Substitutions in a nanobody modelled against an anti-sigma factor antagonist

The target was an anti-sigma factor antagonist from Actinoplanes, possibly a single domain of the full protein. The site was a mostly helical surface, with nonpolar side chains lying among polar and charged ones.

Target sequence: MLPAPLWSAQVAAHDHTHTVTITGELDLHGADALRLLLIAELDTGDLSTVIADLADVTFLDSAALGALIRAYQHADDTGRQFLVRNPSRPVQRILEITGVNDILNPPADIKE

Starting nanobody: EVQLVESGGGLVQAGGSLRLSCVASGIDIEGAIMAWYRQPPGNERDWVATIFDDFPFSADSVKGRFTVSRDNAKNTLYLQMNSLEPEDTATYYCWDLHFRIWGQGTLVTVSS

Predicted structure:
Amino acid sequence: MLPAPLWSAQVAAHDHTHTVTITGELDLHGADALRLLLIAELDTGDLSTVIADLADVTFLDSAALGALIRAYQHADDTGRQFLVRNPSRPVQRILEITGVNDILNPPADIKE
Amino acid sequence: EVQLVESGGGLVQAGGSLRLSCVASGIDIEGAIMAWYRQPPGNERDWVATIFDDFPFSADSVKGRFTVSRDNAKNTLYLQMNSLEPEDTATYYCWDLHFRIWGQGTLVTVSS
């Protein structure tokens, strides 16, 4: 089996925003690859906002959440912006019970 | 067996300080996403603070007064509580995202 991960990502750039649409199950096996992808996107170009679109993410464990938090911290350290959007109900629950929802997925009525 | 054991609770005067400890066994807290919750008498458990690596996050109600930290060598999570108020009276619980386990709790009583 050539592809190892149970997930994929597609990047679309619109103006100064790169949206990474993620599909599938995010777990320990994909966490490092996800982190590196998001950091590479954050380091691209002069000004960037990176949005991780989680609409098609069916599973997210603690290792994958750690990758999202590291991407957030990297963005904050480098004067860029990282957000997640469209978490499924199970993923939303994880963001809420860990207390990081307001940082990673701020209210939709605020433009970032 | 994965176990979380809280300690350090007690009776303290308003304005005082306490440091709570959560000793973990069966899990390596390095790189884990761990949290403190509290349950005031007659109420539900409320999120207090979360830590992942060196990234602490706190509820607005305790921001500036409570600090979450950890000692990886002792496999211990800490909650430093300063400027305690009577409304901080609660049983404080340590929690781990990966295994979704709770400790037994440690009671903090803040008298006016």

All structures were computed, and every effect reported here rests on a model's assessment of the interface rather than on a measurement. Residues are numbered sequentially along each chain, not by an antibody scheme. Each trial altered the baseline, the best nanobody up to that point.

At the start, the nanobody's CDR2 faced target Ile69, Arg70 and their neighbours, while CDR3 faced target Ser62, Ile94, Ile97 and Thr98. Framework Tyr37 and CDR2 Thr50 hydrogen-bonded to the target backbone at Ile97 and Thr98, respectively.

1. I33M/F52D/F55N/L97K ranked far worse, and the model could not place the variant reliably. In the baseline, Ile33 (CDR1) had met target Ser62 and Leu65, Phe52 and Phe55 (CDR2) had flanked target Ile69, and Leu97 (CDR3) had touched target Ser62, Ile94 and Thr98. Putting polar or charged groups at three of these largely nonpolar contacts was probably costly, though no single substitution could be blamed.

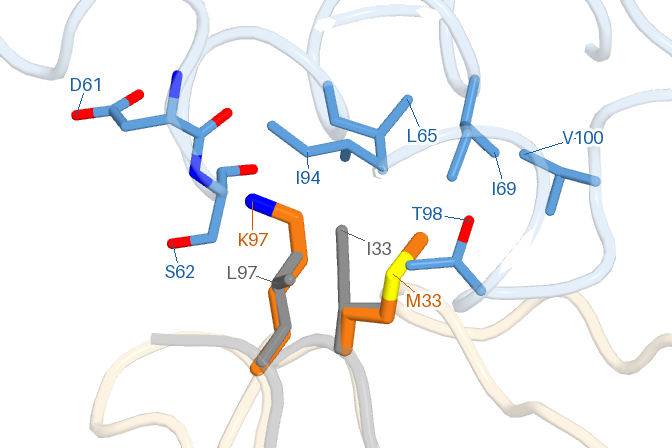
L97K and I33M laid onto the earlier design's pose near target Ser62, Leu65, Ile94 and Thr98, with old side chains gray, new ones orange and target residues blue. The close-ups each come from a single predicted structure, whose polar contacts are dashed; the discussion ignores those that don't recur across predictions.

2. L97F raised computed binding and became the baseline. The new CDR3 ring kept the leucine's contacts with target Ser62, Ile94 and Thr98 and also reached Leu65, suggesting that it filled this partly hydrophobic patch more completely. Elsewhere, nanobody Phe57 picked up target Tyr72.

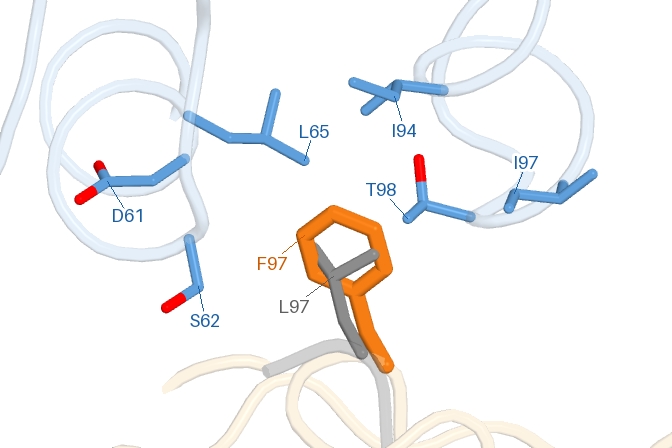
L97F beside target Ser62, Leu65, Ile94 and Thr98.

3. F57W/F97W gave a large predicted loss, with no dependable binding geometry. Phe57 in CDR2 had rested against target Ile69, Tyr72 and Ile103, and Phe97 against the patch around target Leu65. Tryptophan is also aromatic, but its larger indole may have been too bulky at one or both positions.

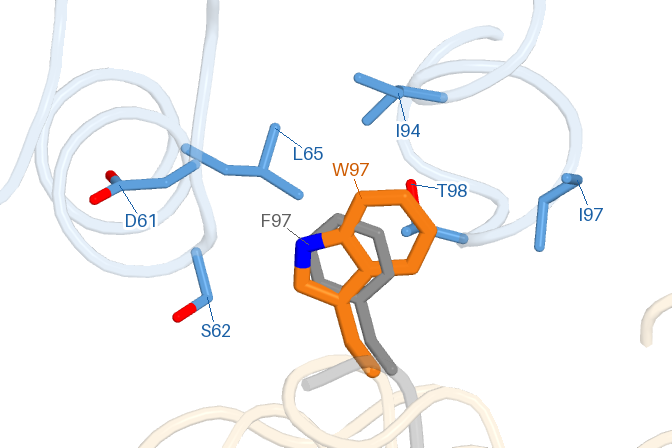
F97W with target Ser62, Leu65, Ile94 and Thr98.

4. F57L was strongly disfavored by the calculation. The leucine touched target Val100 and Ile103 but missed Ile69 and Tyr72, which the ring had reached. Nanobody Phe52 lost its contact with target Arg70, and His98 its hydrogen bond to target Ser62. New contacts from nanobody Ile33, Asp53 and Phe55 did not compensate. Hydrophobicity alone thus seemed insufficient at position 57, where the ring's shape may have helped to seat the whole binder.

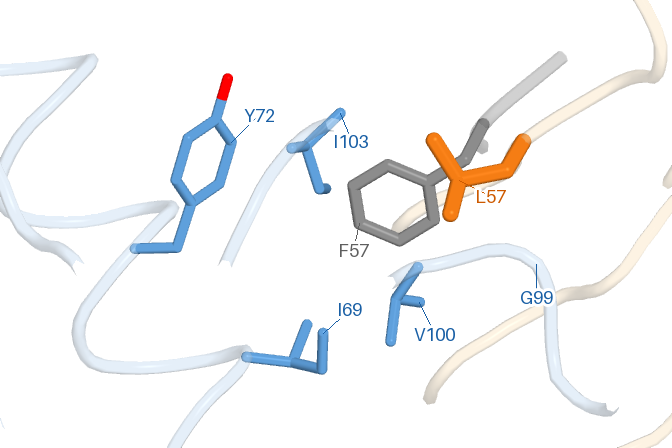
F57L among target Ile69, Tyr72, Val100 and Ile103.

5. D53E/H98E ranked better and was carried forward. Glu53 in CDR2 preserved the salt bridge to target Arg70, and Glu98 in CDR3 hydrogen-bonded to target Ser62, as the histidine had. The extra methylene at position 53 may have eased the approach to the arginine, but the contacts were unchanged in kind and neither substitution was tested alone.

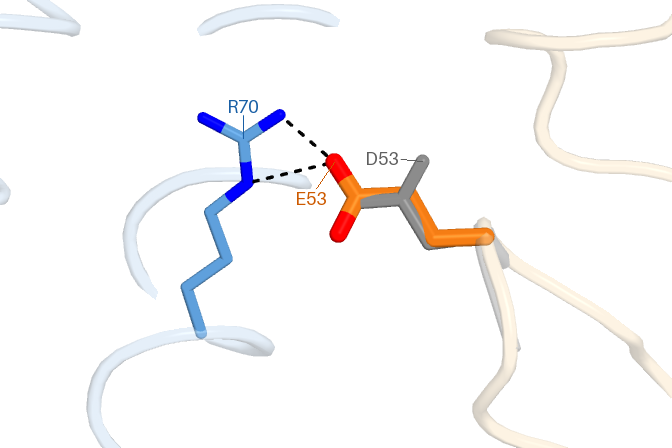
D53E next to target Arg70.

6. With F52L/R100K, computed binding fell sharply, and the complex became uncertain. Phe52 in CDR2 had lain across target Gly66, Ile69 and Arg70, whereas Arg100 in CDR3 had only grazed target Ile94 and Ile97. The lost ring was the likelier cause, since a glycine leaves a helix surface open to a flat side chain, but the two effects were not separated.

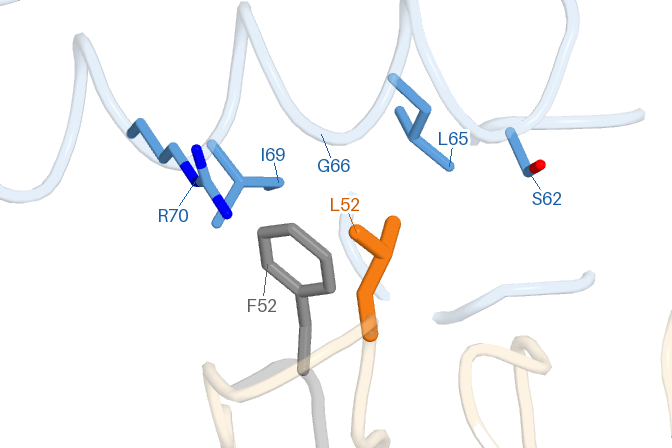
F52L facing target Gly66, Ile69 and Arg70.

7. F57S ranked far worse, leaving the model unsure how the proteins met. In the current baseline, Phe57 covered target Ile69, Val100 and Ile103. A small, polar serine could hardly cover that aliphatic cluster, and the result agreed with trial 4 in pointing to a need for the phenyl ring.

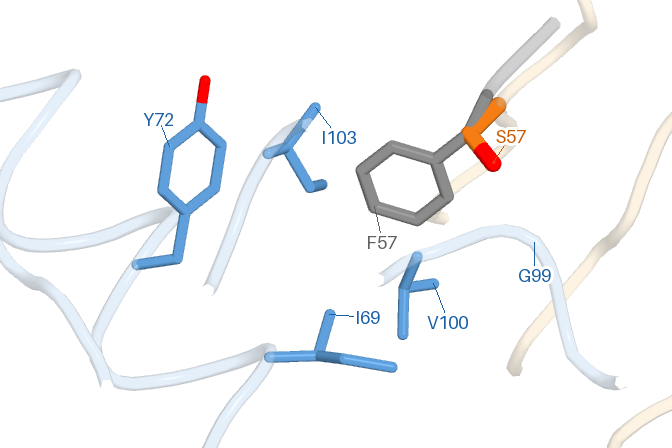
F57S opposite target Ile69, Val100 and Ile103.

8. F55D/F57H produced a large predicted loss and no trustworthy placement. The baseline's two CDR2 rings had contacted target Gln73 (from Phe55) and the cluster around target Ile69 (from Phe57). Histidine is flat but smaller and more polar than phenylalanine, so it probably suited that cluster poorly, although the aspartate may also have contributed.

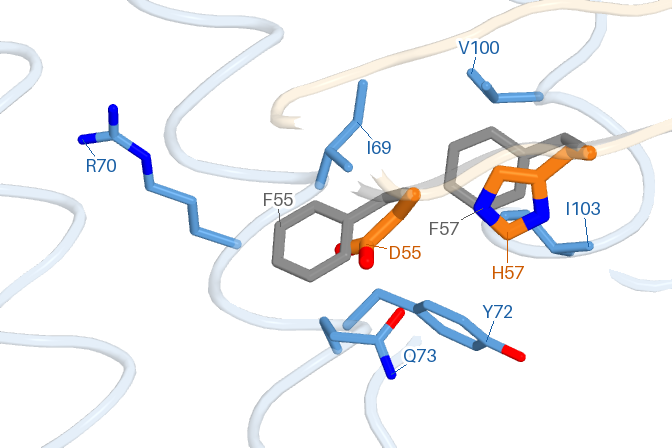
F57H and F55D laid onto the earlier design's pose, with target Ile69, Gln73, Val100 and Ile103.

9. A32L/D54T/E98K/R100D was favored by the calculation and became the baseline. Positions 32 (CDR1) and 54 (CDR2) had no persistent target contact before or after. In CDR3, Lys98 leaned against target Ser62 in place of the glutamate's hydrogen bond, and Asp100 gave up the arginine's faint contact with target Ile94 and Ile97. These contacts did not account for the gain, which may have come from loop conformation or charge distribution.

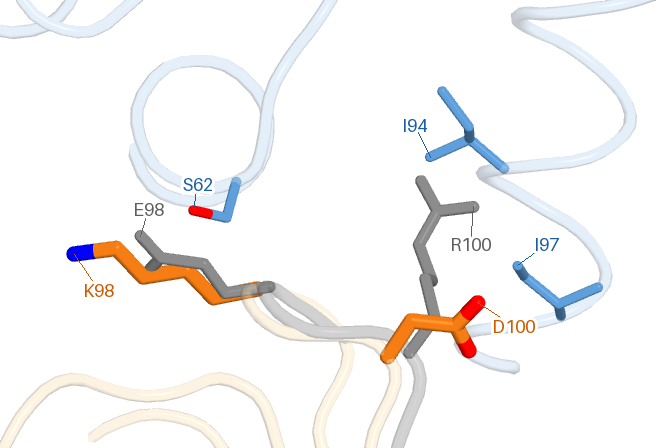
E98K and R100D with target Ser62, Ile94 and Ile97.

10. F97M lowered computed binding. The methionine retained target Ser62, Leu65 and Thr98 but lost Ile94, and neighbouring nanobody Lys98 no longer touched target Ser62. A slim, flexible chain apparently spanned this patch less well than the rigid ring.

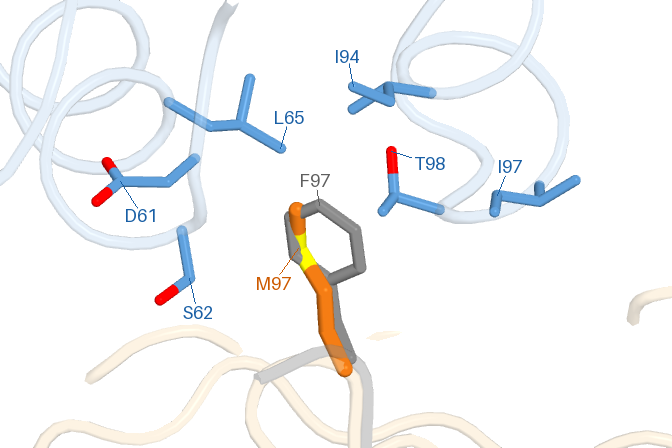
F97M beside target Ser62, Leu65, Ile94 and Thr98.

11. M34L/K98E ranked about level with the baseline, which was kept. Position 34 in CDR1 made no lasting target contact with either side chain. Glu98 restored the hydrogen bond to target Ser62, without a net predicted benefit.

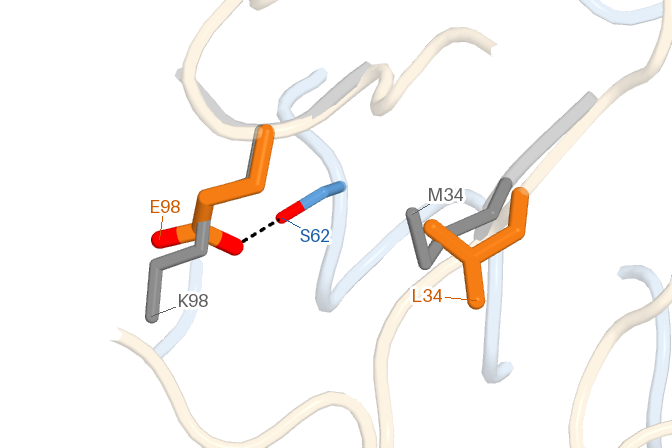
K98E and M34L, shown with target Ser62.

12. I29L/K98E left computed binding essentially unchanged and was not adopted. Neither isoleucine nor leucine at CDR1 position 29 engaged the target steadily. Glu98 again hydrogen-bonded to target Ser62, while nanobody Phe52 lost its contact with target Arg70 at no evident net cost.

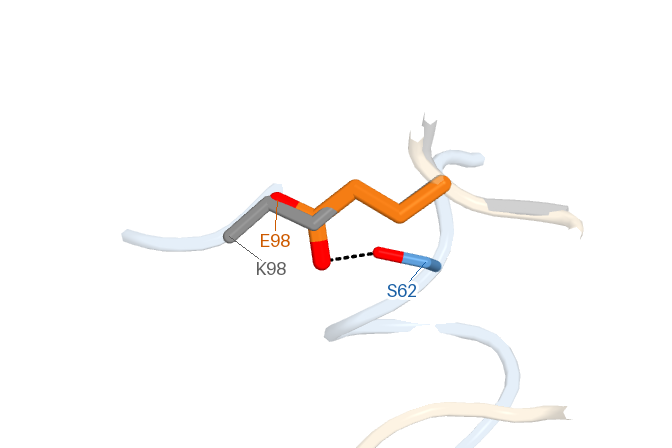
K98E near target Ser62.

13. D28T/P56K brought neither a predicted gain nor a loss, so the baseline stood. Positions 28 (CDR1) and 56 (CDR2) lacked stable target contacts in both designs, which may explain why changes of charge were tolerated there. Nanobody Phe55 gained a contact with target Ile69, with little apparent effect.

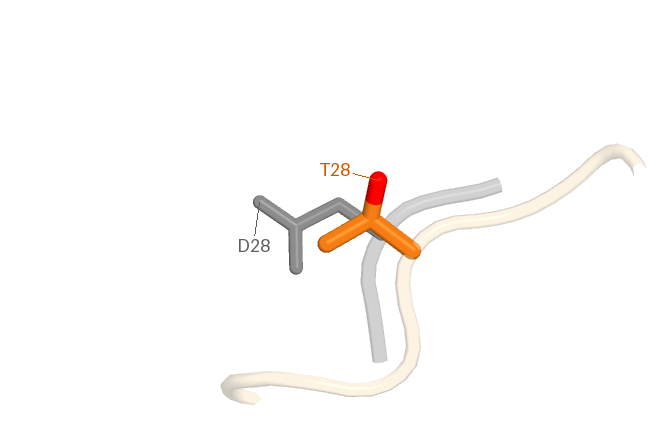
D28T, with no target residue close enough to be drawn.

14. For E53G/F55H, computed binding went down steeply. Glycine removed the CDR2 salt bridge to target Arg70, whereas His55 still touched target Gln73, as the phenylalanine had. The missing charge pair was the more obvious explanation, though a looser loop or the more polar ring could also have mattered.

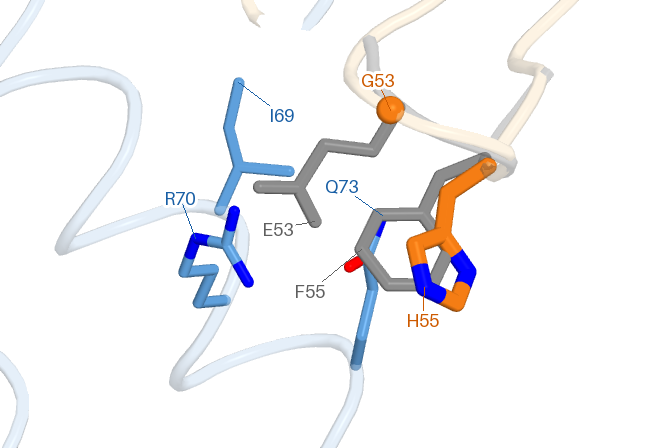
F55H and E53G with target Ile69, Arg70 and Gln73.

15. T50S/F52I/F97I/K98R ranked far worse. In CDR2, Ser50 kept the hydrogen bond to the backbone of target Thr98, but Ile52 met target Ile69 and Val100 while losing Gly66 and Arg70. In CDR3, Ile97 lost target Leu65 and only skimmed Ser62, Ile94 and Thr98, and Arg98 held no steady contact. Nanobody Ile33 newly touched target Ser62. Replacing two flat rings with β-branched side chains plausibly thinned the interface, although the four effects could not be disentangled.

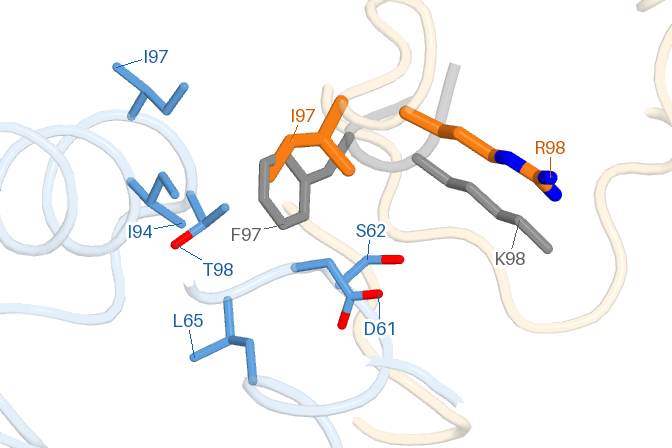
F97I and K98R near target Ser62, Leu65, Ile94 and Thr98.

16. K98E was neutral in the calculation, and the lysine was retained. The glutamate exchanged a simple contact with target Ser62 for a hydrogen bond, perhaps gaining little because water can satisfy the same polar groups. This equivalence suggested that the gain in trial 9 arose among its other three substitutions.

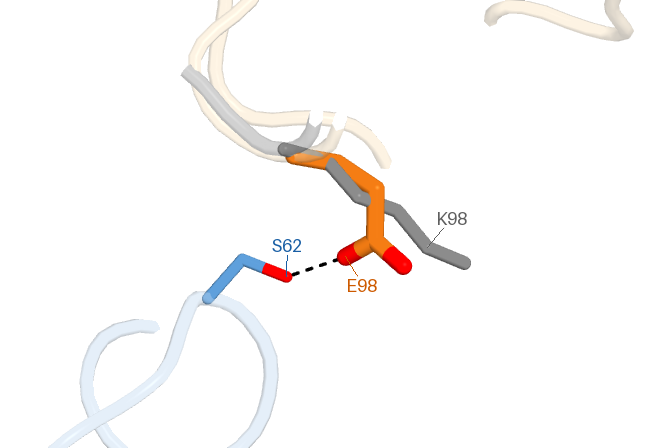
K98E adjacent to target Ser62.

The best design came from trial 9 and differed from the start by A32L/D53E/D54T/L97F/H98K/R100D. It ranked far better than the starting nanobody, and its interface was predicted with confidence.

Final nanobody: EVQLVESGGGLVQAGGSLRLSCVASGIDIEGLIMAWYRQPPGNERDWVATIFETFPFSADSVKGRFTVSRDNAKNTLYLQMNSLEPEDTATYYCWDFKFDIWGQGTLVTVSS

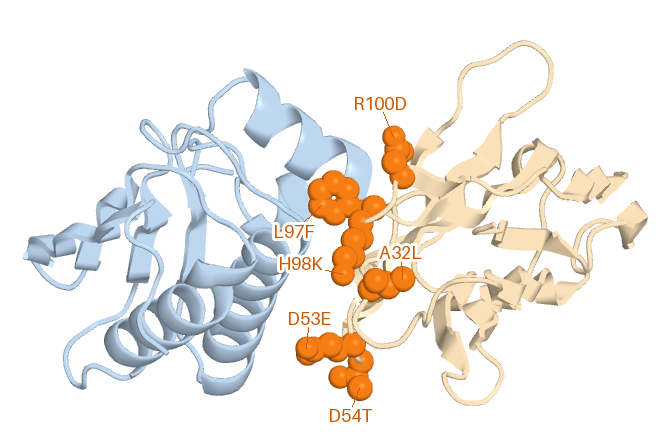
The whole final complex, with the target pale blue, the binder pale orange and the side chains that differ from the start as orange spheres.

Overall, the predictions favored phenylalanine at three nanobody positions: 57, over target Ile69, Val100 and Ile103; 97, over target Ser62, Leu65, Ile94 and Thr98; and, on less direct evidence, 52, over target Gly66, Ile69 and Arg70. They also supported an acidic residue at 53 to pair with target Arg70, and Phe55 beside target Gln73, although neither position was varied alone. The backbone hydrogen bonds from nanobody Tyr37 and Thr50 and the contacts of Ile33, Trp47 and Trp95 persisted in the final model but were tested little or not at all. Nanobody position 98 accepted lysine or glutamate, and 28, 29, 34 and 56 tolerated the substitutions tried. The calculation disfavored variants that removed the salt bridge or replaced the three central rings with aliphatic, polar or bulkier side chains.